# Binder designs for the ribonuclease P protein component

The target is the ribonuclease P protein component from Cytophagales.

Target sequence: MGTFTEHSAEEQPLSYRFPKEERLRSKKLIEQLFREGSSFNSYPLRFVALQVPGSAELPVQVLVSVSKRSFKKAVDRNRIKRQMREAYRLHKHTLSKANPEGGTWCIGILYIGKEKSPFNVISKKLNLGLERLLTK

Starting binder sequence: QDIEEGFSYKTQNDMVQLTMMASLPEQYMEDLGMSKEEMKAWIREVVAGAPSEVDELVEEALESVDNV

The predicted pose of the binder on its target:
């Protein structure tokens, strides 16, 4: 069976985009994140994360960045940032399985490595960081 | 380096926030609908009461906003 379910699911793959709704864009939430958030490292990444109640939005809002002090050239920062966004897009649905009735996760992810990392390292460490949010 | 274990959690979080603001101020301004002056005022709010070790990050963030 599955007339509308079968056609919709089979013809509309899961979105791996990074839409504006998943970007952390509220001054109030950003201030709250950095004031109240818990931080930890999944080297070469540092996470700051806070779960806030009552959001009708997507379950996650994320902000990624690369330290300007570690990488003076914008081209290098933008490349690492693209790798981090790609890693997030690949692993974001891991968070949607954990708590469908919970609040919104607000997450800041900063690249703190002093050297560039291969994508597979960034991807693995980003997913490990997301999994740590689920277990604690 | 900029985010070292020798700082309190509050200072570490302030340094992360300033680092992100310095890296992509245009994105913050566009996403939040802020003018340069509003963004600079926000950067100064973040550092209120912060130790002098973050002063260089503050200057980097303010300079980045001015260059938008």
């Amino acid at each position: 069976m599955g007339t509308f379910t079968e056609h919709s699911a089979e013809e509309q793959p899961l979105s791996y985009r990074f839409p504006k709704e998943e970007r952390l864009r509220s001054k109030k939430l950003i201030e709250q994140l950095f004031r109240e958030g818990s931080s930890f490292n999944s080297y070469p990444l540092r996470f700051v994360a806070l779960q806030v109640p009552g959001s009708a939005e997507l379950p996650v809002q994320v902000l990624v960045s690369v330290s300007k002090r570690s990488f003076k050239k914008a081209v290098d920062r933008n490349r690492i940032k693209r790798q981090m966004r790609e890693a997030y897009r690949l692993h974001k649905h891991t968070l949607s399985k954990a708590n469908p009735e919970g609040g919104t996760w607000c997450i800041g992810i900063l690249y703190i490595g002093k050297e560039k990392s291969p994508f597979n390292v960034i991807s693995k460490k980003l997913n490990l960081g997301l999994e740590r949010l689920l277990t604690k | 380096q900029d985010i070292e274990e020798g700082f309190s959690y509050k200072t570490q979080n302030d340094m992360v926030q300033l680092t992100m603001m310095a890296s992509l101020p245009e994105q913050y301004m566009e996403d939040l609908g802020m003018s340069k002056e509003e963004m600079k005022a926000w950067i100064r709010e973040v550092v209120a009461g912060a130790p002098s070790e973050v002063d260089e990050l503050v200057e980097e963030a303010l300079e980045s906003v001015d260059n938008v």

All structures and binding effects described here are computed predictions, not measurements.

## Design 1

In the starting binder, N13 lies against target F34 and hydrogen-bonds to its backbone, while binder E56 forms a salt bridge with target R69. Would you expect N13Y + E56S to destabilise the complex?

Prediction: Yes, the complex is likely destabilised severely. No reliable binding arrangement emerges, so the new contacts are unknown. Tyrosine's bulk, the missing negative charge or both could be responsible. The start remains the best design so far.

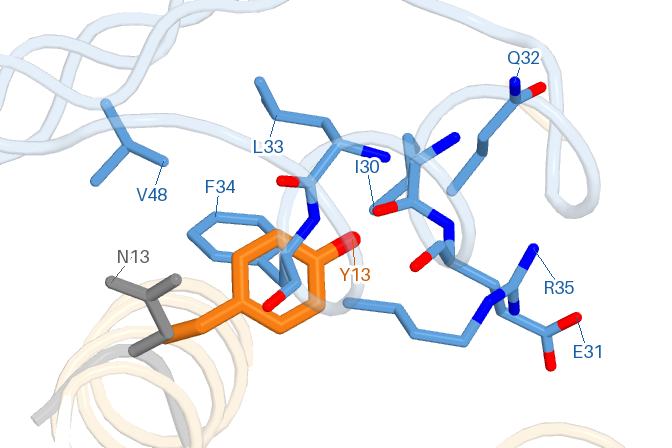
N13Y overlaid on the earlier pose near target L33, F34 and R35, with the old side chain gray, the new one orange and target residues blue. Only one of the repeated predictions is pictured each time, with dashes for its possible hydrogen bonds; only those that persist from model to model count as bonds in the text.

## Design 2

Binder M20 nestles among target F34, S65, G108, I109 and L110, and binder Y28 touches target L63. Is binding better after M20I + Y28I, or not?

Prediction: Not. Predicted binding is worse. I20 touches target F34, L63 and S65 but no longer G108 to L110, and binder I28 finds no lasting partner. Isoleucine may lack the reach needed at position 20, though this pair cannot assign blame. Neither change is kept.

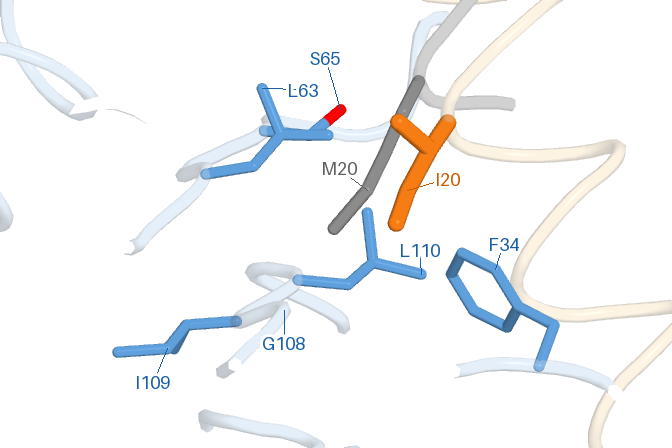
M20I among target F34, L63, S65 and G108 to L110.

## Design 3

Q17, in the binder's first helix, rests against target F34. If we swap in Q17F, does the binder hold onto the target any differently?

Prediction: Yes, it is expected to hold on far better. F17 contacts target I30 and F34, and its ring probably suits this nonpolar patch better than a polar amide. Elsewhere, binder D31 gains a salt bridge to target R23, while binder E45 loses both its bridge to target K27 and its unfavorable proximity to target E31. This becomes the best design so far, the basis for further changes and comparisons.

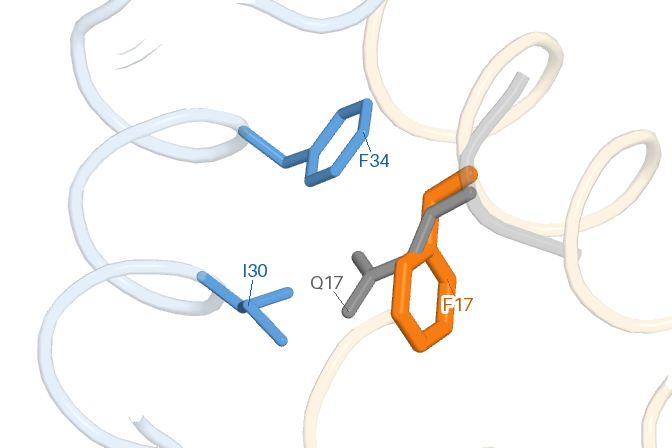
Q17F beside target I30 and F34.

## Design 4

V46, in the binder's second helix, only grazes target E31. Would you expect V46R to destabilise the complex?

Prediction: Yes, stability likely falls. R46 touches target F34 and hydrogen-bonds to its backbone, but that may not repay the cost of placing a charge beside a nonpolar patch. V46 stays.

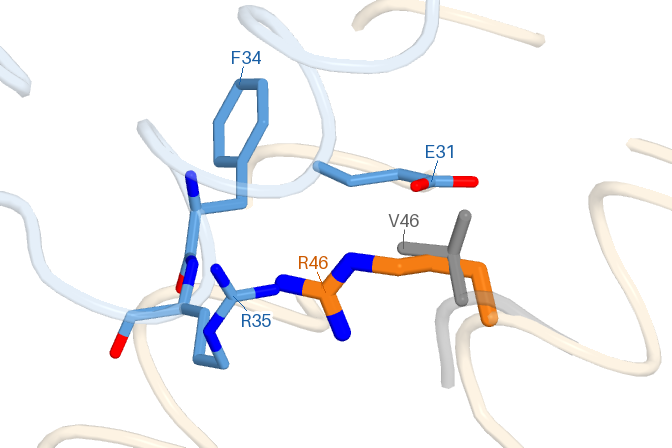
V46R near target E31, F34 and R35.

## Design 5

E56, in the binder's third helix, pairs with the positive charge of target R69. Is binding better after E56R?

Prediction: No, computed binding is far worse. R56 lies against target R69, and repulsion probably replaces attraction. The binder shifts, separating its M20, Y28 and D31 from target I109, L63 and R23, respectively. E56 stays.

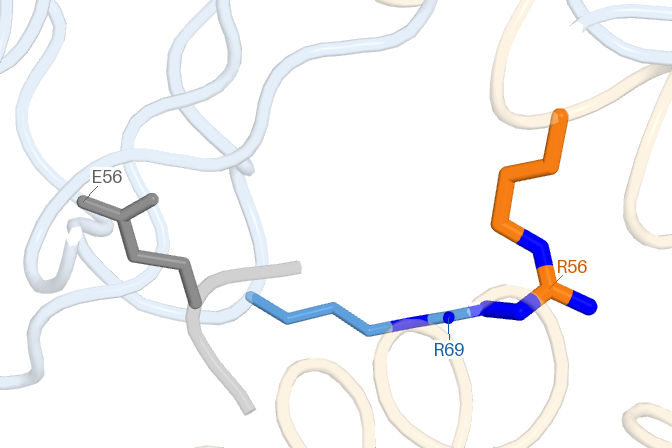
E56R beside target R69, with the old binder overlaid on the new pose.

## Design 6

Binder Y28 touches target L63, while binder D31 forms a salt bridge with target R23 and leans on R25. Does the Y28F + D31V variant hold on any differently?

Prediction: Yes, its predicted hold is far weaker. F28 contacts target I30 and L63, and binder L32 loses contact with I30. V31 still touches target R25 but cannot bridge to R23. Removing an acid beside these arginines is a plausible cause, although the changes are not separated. Both are dropped.

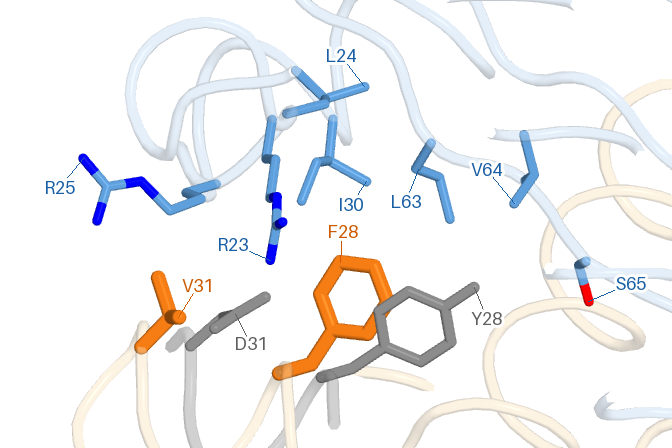
Y28F + D31V with target R23, R25, I30 and L63.

## Design 7

Binder T19 touches target S67 and L110, and binder S23 hydrogen-bonds to target R77 and the V66 backbone. Would you expect T19Y + S23Y to destabilise the complex?

Prediction: Yes, the complex is likely destabilised. Y19 meets target R69 and L110, while Y23 lies against target R77 and K81 and hydrogen-bonds to N78. These contacts may not compensate for serine's lost hydrogen bonds, and binder E45 again approaches the like-charged target E31. Neither change is kept.

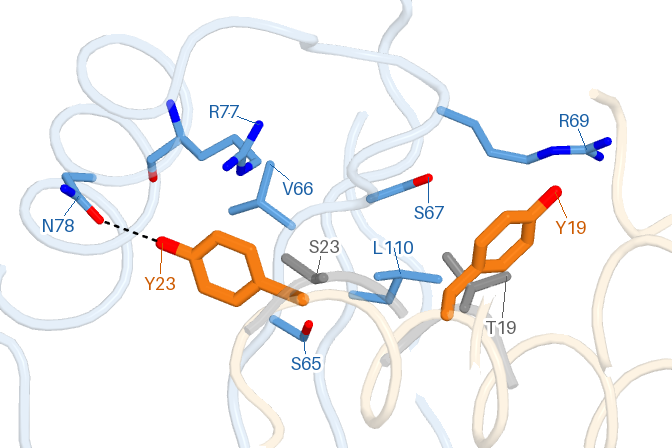
T19Y + S23Y near target V66, S67, R69, R77, N78 and L110.

## Design 8

E4, in the binder's opening loop, has no lasting target contact, and binder V46 just brushes target E31. Is binding better after E4F + V46M, or not?

Prediction: Better, yes, as modelled. F4 settles against target R46, and M46 against target E31, although binder F17 loses contact with target I30. A ring can lie along an arginine, and methionine reaches farther than valine without adding charge, so either change could help. Both carry forward.

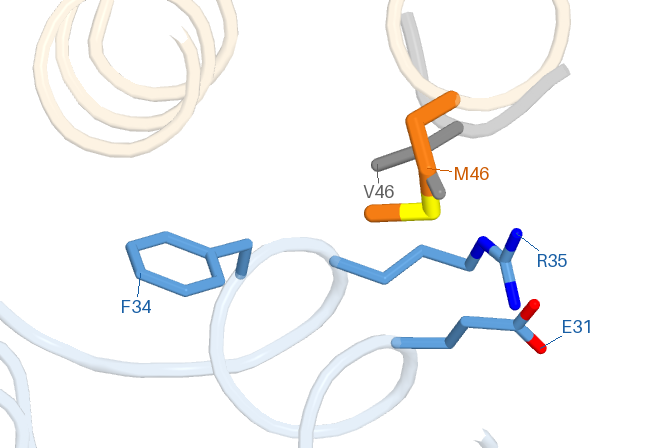
V46M near target E31, F34 and R35.

## Design 9

In the best design so far, Y28 touches target L63 and hydrogen-bonds to target S65. If we swap in Y28I alone, does the binder hold on any differently?

Prediction: Yes, it is predicted to hold on better. I28 keeps the L63 contact without the hydrogen bond, while binder Q27, L32 and M46 gain contacts with target R23, R25 and R35, respectively. The smaller side chain may let its neighbours settle closer. This casts suspicion on M20I in design 2, though the surrounding sequence differs. Y28I carries forward.

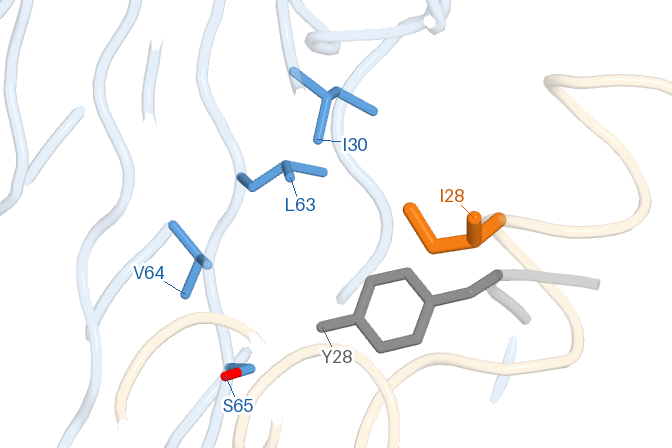
Y28I with target I30, L63 and S65.

## Design 10

Binder F17 sits against target F34. Would you expect F17M to destabilise the complex?

Prediction: Yes, a large loss of stability is expected. M17 reaches target L33, F34 and V48, and nearby contacts rearrange. Binder M20 and L24 gain target L63, and binder M46 gains target F34, but binder V16 loses F34 and M20 loses target S65 and I109. A flexible chain may organise this patch less well than a ring. F17 stays.

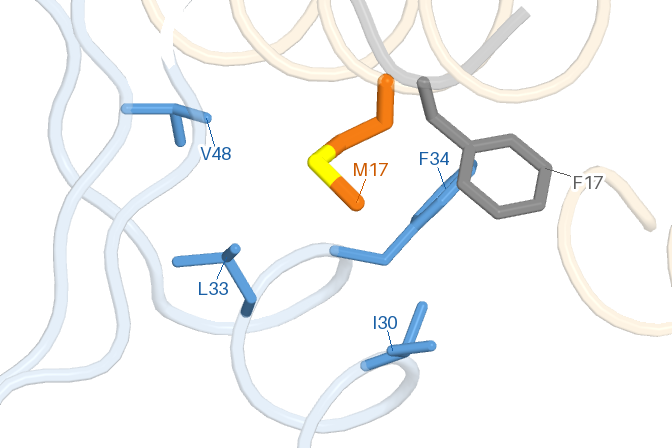
F17M among target I30, L33, F34 and V48.

## Design 11

Binder F17 still meets target F34 in the best design so far. Is binding better after F17V, or not?

Prediction: Not. Modelled binding is far worse. V17 keeps the F34 contact and binder L32 gains target S26, but binder M20 again loses target S65 and I109, and binder Q27 loses target R23. Valine probably cannot fill the ring's space. F17 stays.

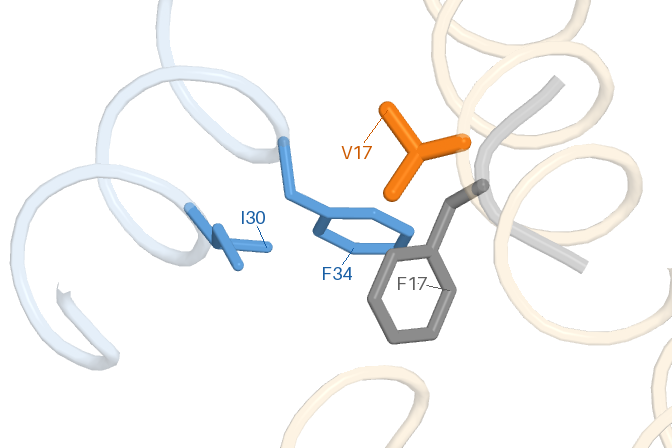
F17V beside target I30 and F34.

## Design 12

L57, in the binder's third helix, lies against target R69. If we swap in L57F, does the hold change?

Prediction: Not really; the predicted hold is much as before. F57 also lies against R69, suggesting that either nonpolar side chain serves. Binder S23 gains contact with target S65 and hydrogen bonding to K81, while binder V16 loses target R46 and V48. L57 stays.

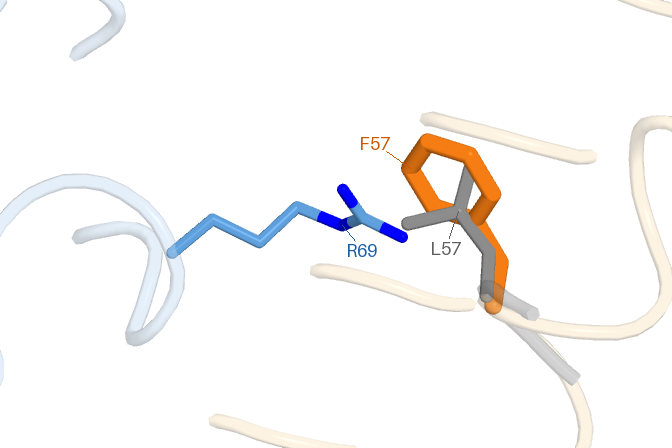
L57F beside target R69.

## Design 13

Binder E60 forms a salt bridge with target R69. Would you expect E60D to destabilise the complex?

Prediction: No, stability likely stays about the same. The shorter D60 still makes the bridge, so charge seems to matter more than length here. E60 stays.

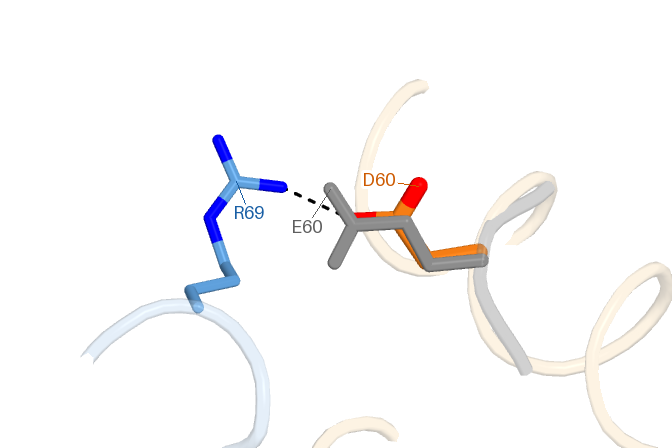
E60D beside target R69.

## Design 14

Binder Q1 touches target Y43, and binder D31 bridges to target R23 while resting on R25. Is binding better after Q1D + D31E?

Prediction: Not better; predicted binding is essentially unchanged. D1 has no lasting partner, while E31 bridges to both arginines. Binder L24 gains target L63, but binder Q27 loses target R23 and binder E30 loses its bridge to target R17. Gains and losses may cancel. Neither change is kept.

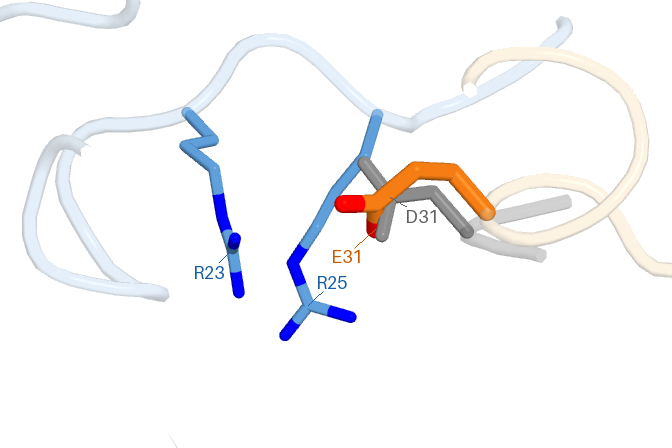
D31E with target R23 and R25.

## Design 15

Binder Q1 and F17 contact target Y43 and F34, respectively. If we swap in Q1F + F17L, does the binder hold on any differently?

Prediction: Yes, its hold is expected to weaken. F1 and L17 keep those partners and binder L32 gains target S26, but binder I28 loses target L63. Losing the ring at 17 is a likely cause, given designs 10 and 11, though Q1F may contribute. Both are dropped.

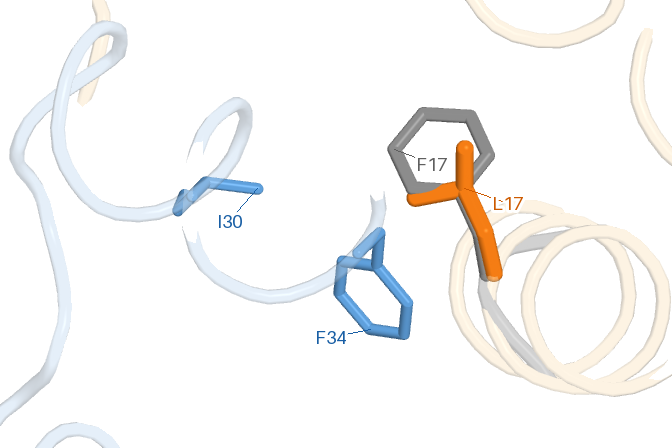
F17L beside target I30 and F34.

## Design 16

Binder A22 only skims target K68, to which binder S64 hydrogen-bonds. Would you expect A22Q + S64A to destabilise the complex?

Prediction: No, computed stability is about the same. Q22 lies against K68 and hydrogen-bonds to its backbone, while A64 has no lasting contact, so one bond may replace another. Binder D2, I28 and L32 also lose target N41, L63 and I30, respectively. Neither change is kept.

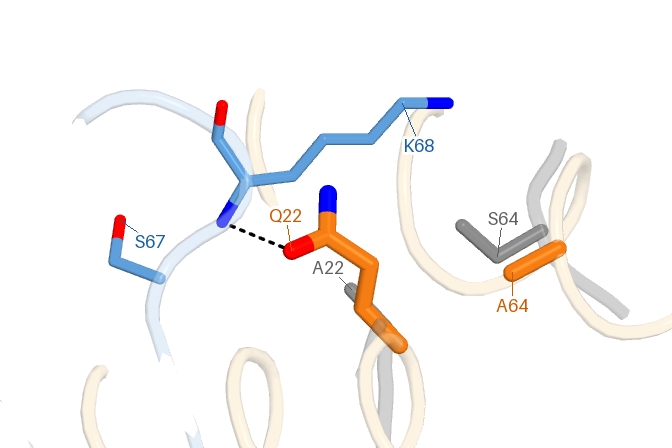
A22Q + S64A near target S67 and K68.

## Design 17

D2, in the binder's opening loop, hydrogen-bonds to target N41. Is binding better after D2N, or not?

Prediction: Not better; expected binding is much the same. N2 only brushes target N41 and R46, suggesting that the hydrogen bond contributes little. D2 stays.

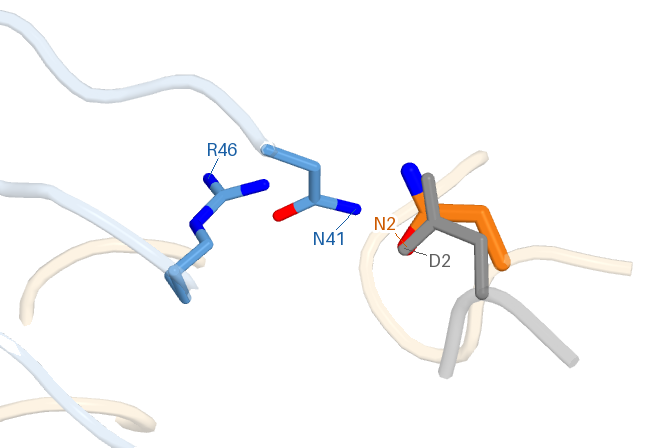
D2N near target N41 and R46.

## Design 18

Binder T19 rests against target S67 and L110. If we swap in T19Y alone, does the binder hold on any differently?

Prediction: Not really; the modelled hold is about as before. Y19 keeps both partners and adds target R69. The position seems to have room for a ring, which points to S23Y as the liability in design 7, although the surrounding sequence has changed. T19 stays.

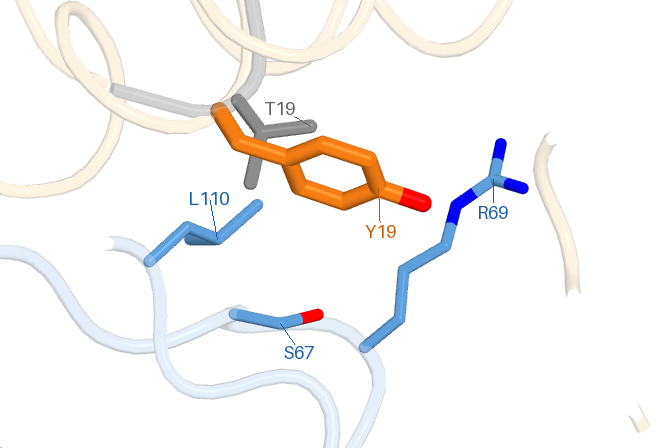
T19Y among target S67, R69 and L110.

## What this target wants from a binder

The best overall is design 9, carrying E4F + Q17F + Y28I + V46M, with far better predicted binding than the start.

Final binder sequence: QDIFEGFSYKTQNDMVFLTMMASLPEQIMEDLGMSKEEMKAWIREMVAGAPSEVDELVEEALESVDNV

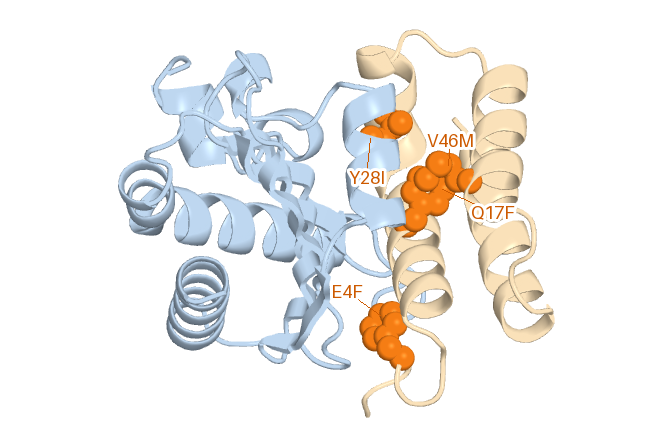
The final complex, with the target pale blue, the binder pale orange and side chains that differ from the start as orange spheres.

The predictions favor a nonpolar face on the binder's first helix, with V16, F17 and M20 gathered around target F34. Phenylalanine at 17 is the clearest preference: glutamine, methionine and valine fare far worse, and leucine fares worse in a paired change. Isoleucine is preferred to tyrosine at binder position 28, against target L63. Less direct evidence supports the binder's long M20 and its small S23, which hydrogen-bonds to the target backbone.

Around this core, the predictions favor acids facing target arginines: binder E56 and either acid at 60 for target R69, and probably either acid at 31 for target R23 and R25. Binder F4 and M46 help as a pair, with their separate shares unknown. The changes tried at binder positions 2, 19, 22, 57 and 64 can be accommodated but bring no predicted gain. Avoid arginine at binder positions 46 and 56, and be wary of tyrosine at 13 or 23 and of removing the acid at 31, each seen only in an unfavorable pair.